Reading side chain changes in a minibinder for TusD

The target is the sulfurtransferase TusD from Bowmanella.

Target sequence: MATFSILVTSAPFDTQGSNSALKFIQAALALGHSVKGVFFYQAGVNNASAWLTPPADELNLSVAWRALKAQGVELHVCSTAAARRGLLSEQDSQEQGYSGHNIQPPMTASGLGQFMEMLDVDRVVQF

Starting binder sequence: QSIEAVQRGLDRPPDGTGPVISPPKSEAVRQLMLEVVRVAIEADGDDPAARDLRALYDVVERLHV

In silico complex, binder last:
């Protein structure tokens, strides 16, 4: 058994990075490996939005990512990179005076410290 | 120390595209990674995501050279 952590920097929908990461994670889990978590960074933070609303006949990446939590995969999004791109936790939204928030459980707004904890694994893969 | 510093330490495909990965800690871990990527590729056939996963396979395969 090996342990993995996944760094996602690809924007959803514009590349295959999110699809590739999901396929890698599911293959790792199917082979009995452990995926500690996914950390969304840079353009990848848009994957974490609870408000992703693709056409009904397309994969909803928000649903796909959230389903991984039930398989023991933690879901983290860099709070600073997210806020720069219009994604806010409840706390960050309240501090800025907005009336809604699009980072919601099981997504966790996290920082460098959490990312560093995720590096204590056998392999880190960036998509 | 930053997330970008960690990113700079990851191995990249020769053409600079596709996924990047941390150095393996052992040959056993490298072989497990190759198996994971192979299973992921085979599940998708001609899916465009397979290109990224093939690039990852090539990076991991090269790391023990």
């Amino acid at each position: 058994m090996a342990t993995f952590s996944i760094l996602v920097t690809s924007a959803p929908f514009d590349t295959q990075g999110s699809n590739s990461a999901l396929k890698f994670i599911q293959a790792a889990l199917a082979l009995g490996h452990s995926v500690k978590g996914v950390f969304f960074y840079q353009a990848g933070v848009n994957n974490a939005s609870a408000w992703l609303t693709p056409p009904a006949d397309e994969l909803n990446l928000s649903v796909a990512w959230r389903a991984l939590k039930a398989q023991g995969v933690e879901l983290h999004v860099c709070s600073t990179a997210a806020a720069r791109r219009g994604l806010l936790s409840e706390q960050d939204s309240q501090e800025q005076g907005y009336s809604g928030h699009n980072i919601q459980p099981p997504m966790t707004a996290s920082g460098l410290g959490q990312f560093m904890e995720m590096l204590d694994v056998d392999r880190v893969v960036q998509f | 120390q930053s997330i970008e510093a960690v990113q700079r330490g990851l191995d990249r495909p020769p053409d600079g595209t596709g996924p990047v990965i941390s150095p393996p800690k052992s040959e056993a871990v490298r072989q497990l990674m190759l198996e994971v990527v192979r299973v992921a590729i085979e599940a998708d056939g001609d899916d465009p995501a397979a290109r990224d996963l093939r690039a990852l396979y090539d990076v991991v395969e090269r790391l023990h050279v």

Every structure here is computed, and every binding outcome is inferred from those structures, with nothing measured.

The first candidate makes the change A49→S in helix 3 of the starting binder, which has no reliable modelled position on the target. What is this likely to do to binding? Likely nothing. S49 rests against target N19 and S20, and its backbone hydrogen bonds to S20, but these contacts bring no clear advantage. The starting sequence remains the working design.

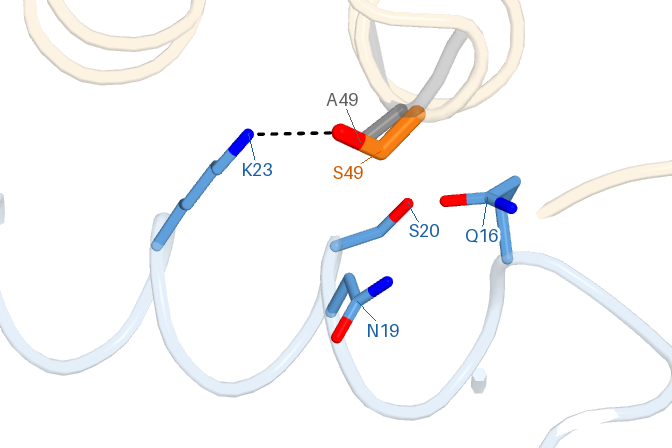
A49→S, with the old side chain in gray, the new one in orange, and target Q16, N19, S20 and K23 in blue. The close-ups each come from a single predicted structure, whose polar contacts are dashed; a bond that most other predictions lack is treated as absent in the text.

Binder D44, in helix 2, has no dependable contacts. Does D44→E improve the fit with the target? No, predicted binding is about the same. The binder's placement stays uncertain, so carrying the same negative charge on a longer side chain seems to offer little.

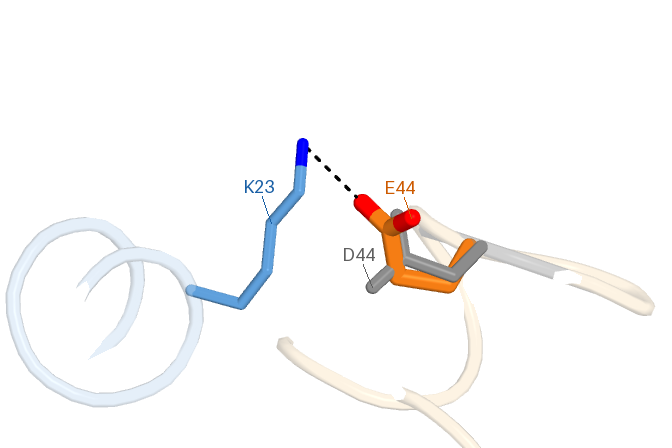
D44→E on the binder, shown with target K23.

Binder S22 lies in a loop, with no partner that can be assigned. Would S22→Q weaken or strengthen the grip? Neither, the predicted grip is essentially unchanged. Glutamine offers a longer polar side chain, but the binder still has no settled position.

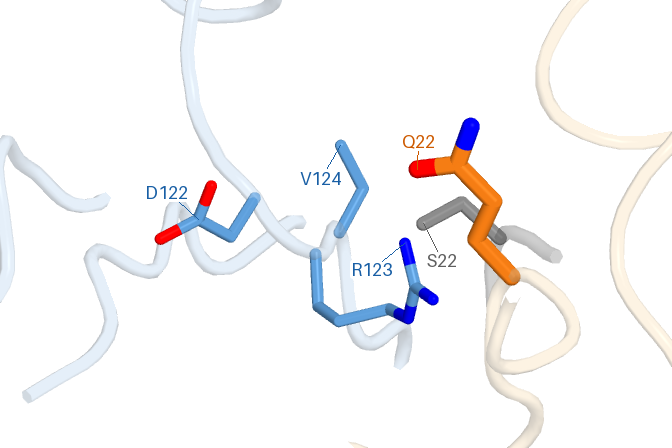
S22→Q, shown with target D122, R123 and V124.

What is A40→I likely to do to binding, at a helix 2 position whose contacts are undefined? Likely very little. The added hydrophobic bulk leaves the modelled complex as uncertain as before.

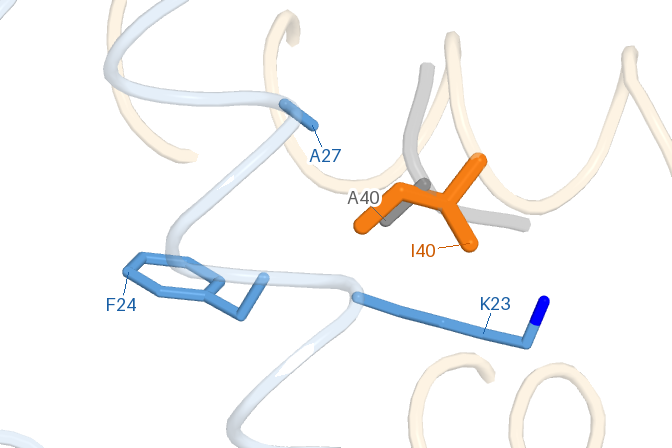
A40→I, shown with target K23, F24 and A27.

Does A49→G, which strips the methyl group from the unplaced helix 3 alanine, improve complementarity? No, computed binding stays about level. Glycine usually makes a helix less stable, but with no convincing docking before or after, there may be little to lose.

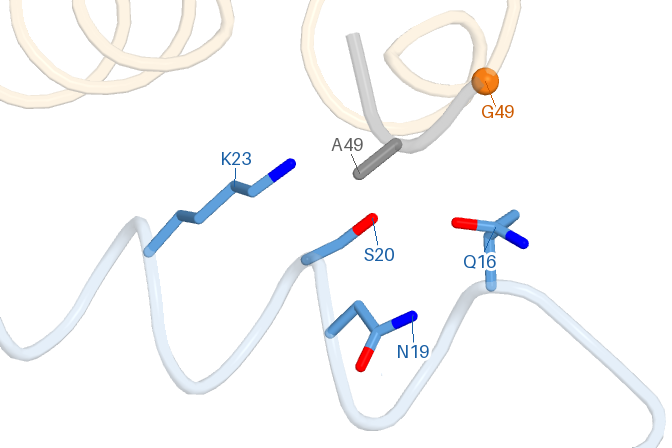
A49→G, shown with target Q16, N19, S20 and K23.

Binder P19 is a loop residue without established contacts. Does P19→R loosen or tighten the hold on the target? It is predicted to loosen it. Losing proline's rigid ring may make the loop more mobile, although there is no trustworthy interface to explain the result.

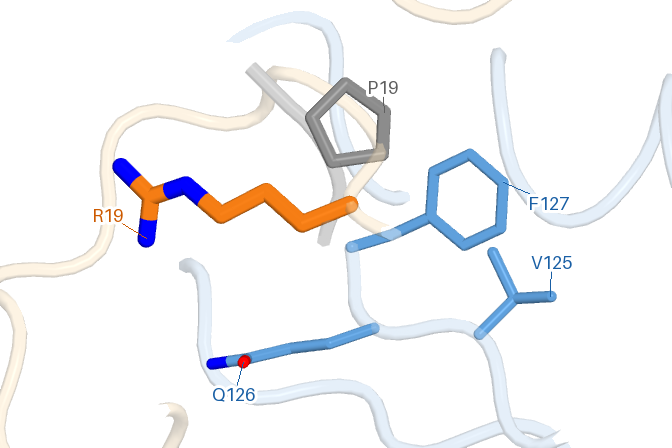
P19→R, shown with target V125, Q126 and F127.

Back in helix 2, binder A40 still has no defined partners. What should we expect from A40→T? Likely diminished binding. The docking remains unresolved. Threonine and isoleucine both branch close to the backbone, and isoleucine is tolerated, so the polar hydroxyl is a more plausible cause than branching alone.

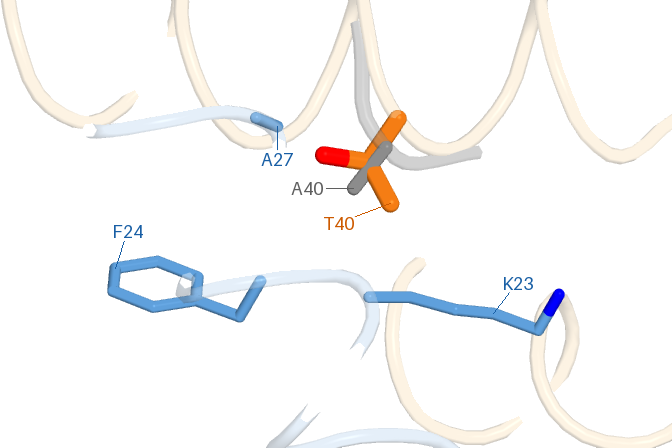
A40→T, shown with target K23, F24 and A27.

Binder V36 sits one turn earlier in that helix, also without assignable contacts. Does V36→F make a better match to the target? No, predicted binding worsens. The aromatic ring may be too bulky for this position, but the complex is too uncertain to show a clash.

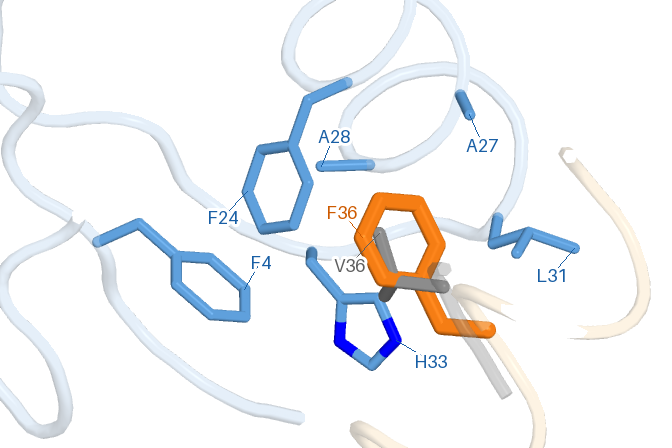
V36→F, shown with target F4, F24, A27, A28, L31 and H33.

Would A49→H, again at the helix 3 alanine with no firm contacts, weaken or strengthen the grip? Neither, according to the prediction. The binder remains unplaced. Serine, glycine and histidine all fare about as well as alanine, which suggests that this side chain is not what limits the starting design.

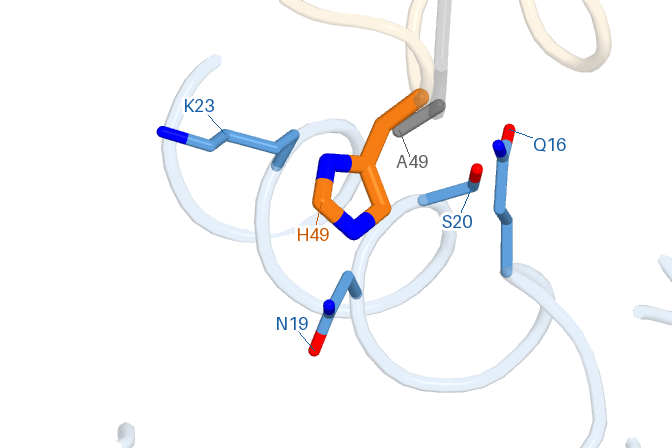
A49→H, shown with target Q16, N19, S20 and K23.

Binder V20 follows P19 in the loop and likewise has no reliable partner. What is V20→A likely to do to binding? Likely enhance it greatly, and this candidate becomes the working design. The binder now takes a definite position, with the backbone of A20 hydrogen bonded to the backbone of target Q126, a strand residue. That bond needs no side chain, so the probable benefit is room: a methyl group may let the loop lie along the strand where branched valine does not.

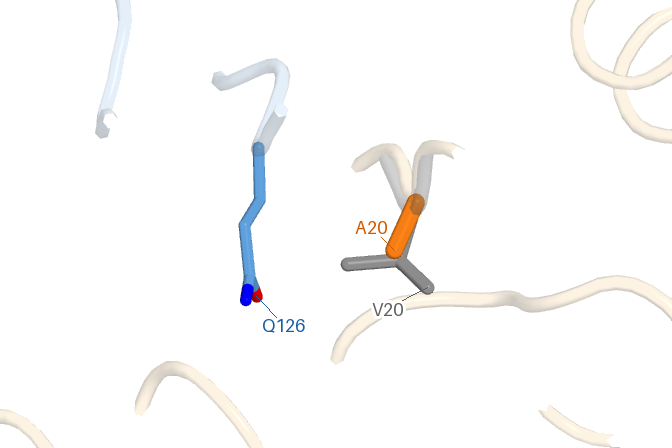
V20→A, shown with target Q126.

In the new working design, binder S22 packs against target V124 and hydrogen bonds to its backbone through both its own backbone and its hydroxyl. The S22 backbone also bonds to target R123. Does S22→F improve complementarity? No, predicted binding becomes far worse. The binder loses its defined position, probably because phenylalanine removes the hydroxyl and crowds the paired backbones. Glutamine's neutral result here comes from a design with no settled interface to disrupt.

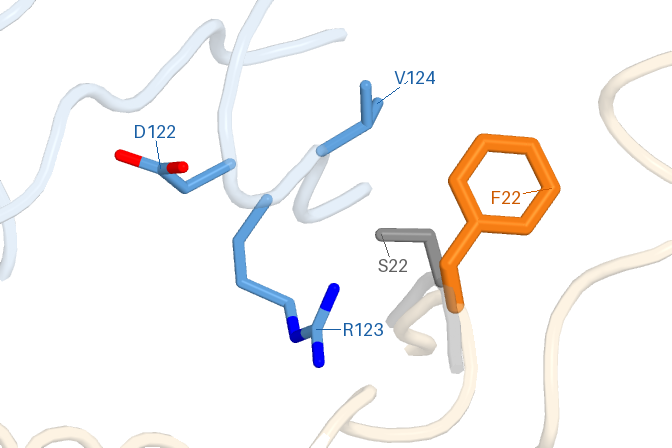
S22→F, shown with target D122, R123 and V124.

Binder A40 now just grazes K23, F24 and A27 on a target helix. Does A40→E weaken or strengthen the grip? It weakens the predicted grip. E40 packs against target K23 and A27, and binder L32 reaches target M1, but binder V39 loses target A27, and binder L53 loses target S20 and K23. No salt bridge appears despite the nearby lysine. Taken with the threonine and isoleucine results, this suggests that the position accepts nonpolar groups more readily than polar ones.

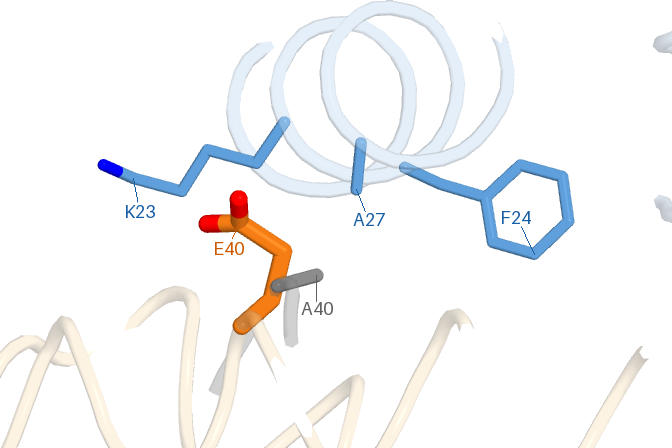
A40→E, shown with target K23, F24 and A27.

Binder D44 lies against target K23 and forms a salt bridge with it. What is D44→S likely to do to binding? Likely enhance it by a wide margin, so it joins V20→A in the working design. S44 hardly reaches K23. Binder D47 gains a hydrogen bond to target N19, while the backbone of binder A49 loses its bond to target S20. A small neutral residue may let the following loop settle better, perhaps by easing repulsion with D47, which the earlier glutamate would not do. A modelled salt bridge is not always worth keeping.

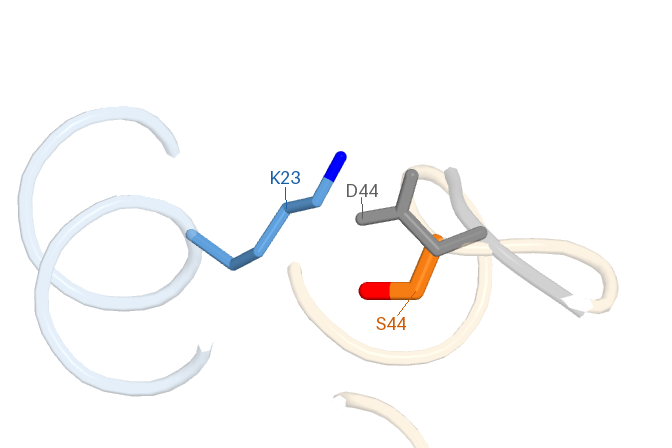
D44→S, shown with target K23.

Binder S22 still bonds to target R123 and V124 and packs against the latter. Does S22→T, which keeps a hydroxyl, improve the fit? No, computed binding falls sharply. T22 retains the packing and bonds with V124 but loses the bond to R123. Binder P24 also leaves R123, and binder K25 and D47 lose their bonds to target V121 and N19, respectively. New contacts from binder L32 to target F4 and from binder A49 to target S20 do not compensate. One extra methyl group seems enough to shift this closely fitted loop.

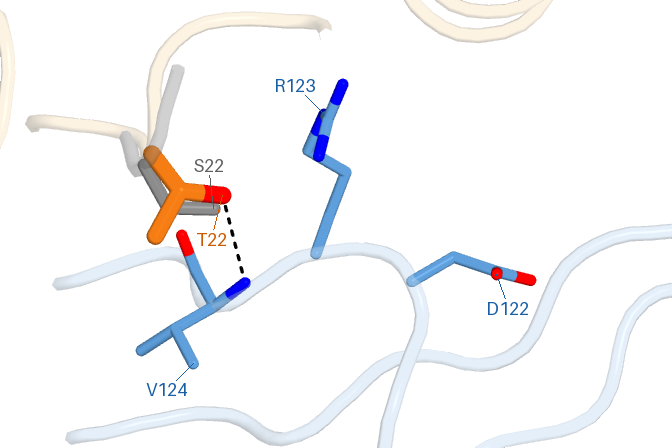
S22→T, shown with target D122, R123 and V124.

Binder S2, in the loop at the start of the chain, leans on target L112. Would S2→T loosen or tighten the hold? Neither, the expected hold is much the same, and the working design keeps serine. T2 only brushes L112, which suggests that this contact contributes little.

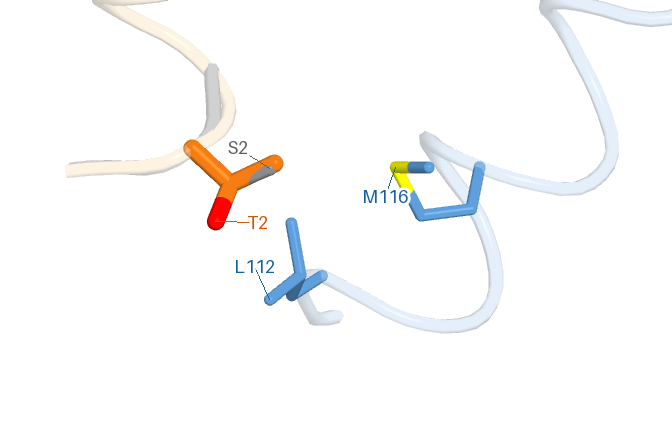
S2→T, shown with target L112 and M116.

Binder I3, in helix 1, nestles among the target's aromatic F39, Y41 and F115. What is the likely effect of I3→L? Much weaker predicted binding. L3 keeps Y41 and F115 but misses F39. Farther away, binder L32 gains target F4, but binder S22 and L56 stop packing against target V124 and V125, respectively, and binder K25 loses its bond to target V121. Leucine and isoleucine are the same size, so the position of the branch probably matters, both for filling this patch and for seating the rest of the binder.

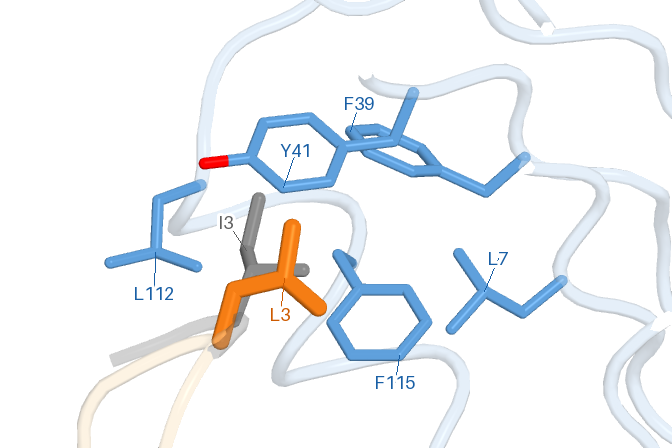
I3→L, shown with target L7, F39, Y41, L112 and F115.

Binder V39, in helix 2, packs against target A27 and L31, while binder L63, in the tail, has no lasting contact. Do V39→A and L63→Q together improve complementarity? Yes, predicted binding improves greatly, and both are kept. Q63 hydrogen bonds to target R123, and A39 only skims its former partners. Binder E35 loses target L31, and binder L53 loses target K23. Glutamine's amide suits an arginine partner, and alanine may relieve crowding between helices, but neither change is tested alone, so neither can take the credit.

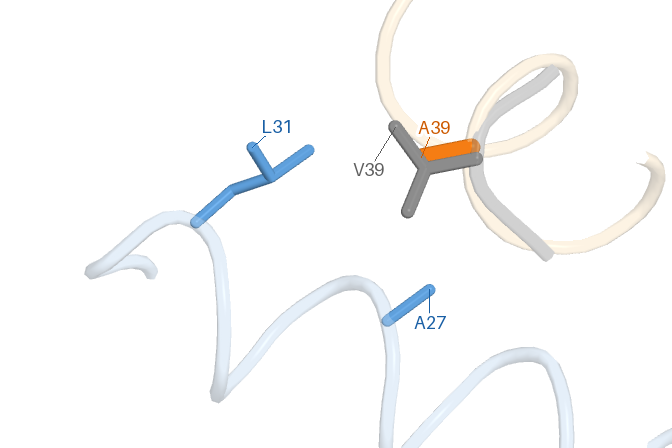
V39→A, shown with target A27 and L31.

This last candidate is the best overall. It carries V20→A, V39→A, D44→S and L63→Q, has a confidently modelled interface, and is predicted to bind far better than the start.

Final binder sequence: QSIEAVQRGLDRPPDGTGPAISPPKSEAVRQLMLEVVRAAIEASGDDPAARDLRALYDVVERQHV

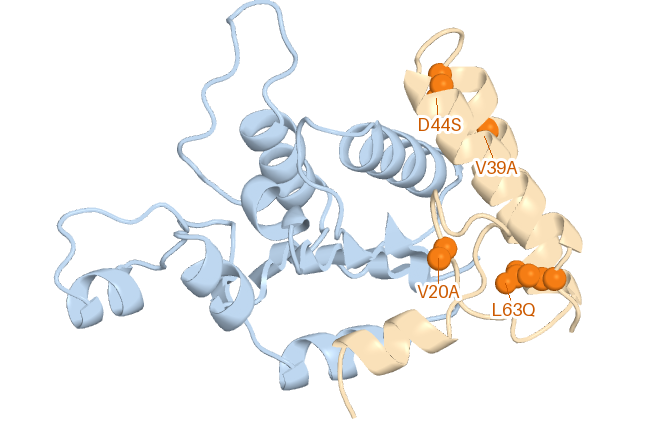
The whole final complex, with the target in pale blue, the binder in pale orange, and side chains that differ from the start as orange spheres.

What, then, does this target want from a binder? The predictions favor a loop that lies closely along the target strand from R123 to F127. Binder A20 and S22 pair with the backbones of target Q126 and V124, while binder P19, I21 and P24 pack alongside and K25 bonds to target V121. Small side chains suit the pairing positions, with alanine preferred at 20 and serine at 22.

They also favor well-shaped hydrophobic contacts. Binder I3 fits target F39, Y41 and F115, and binder V36 meets target F24, A27, A28, L31 and H33, with binder M33 and V37 also covering F24. Polar groups complete the modelled interface: binder E4, Q7 and R12 bond to target Y41, Q42 and Q126, binder D47 engages target N19 and K23, and binder D52 bonds to target S20, although none of these polar binder residues is varied. Small, neutral serine is favored at binder position 44, and alanine at 39 with glutamine at 63 is favored as a pair.

On the binder, the predictions argue against leucine at 3, arginine at 19, valine at 20, added bulk at 22, phenylalanine at 36 and polar side chains at 40. Where the modelled fit is close, as at 3 and 22, they favor keeping the exact side chain shape over even a chemically similar replacement.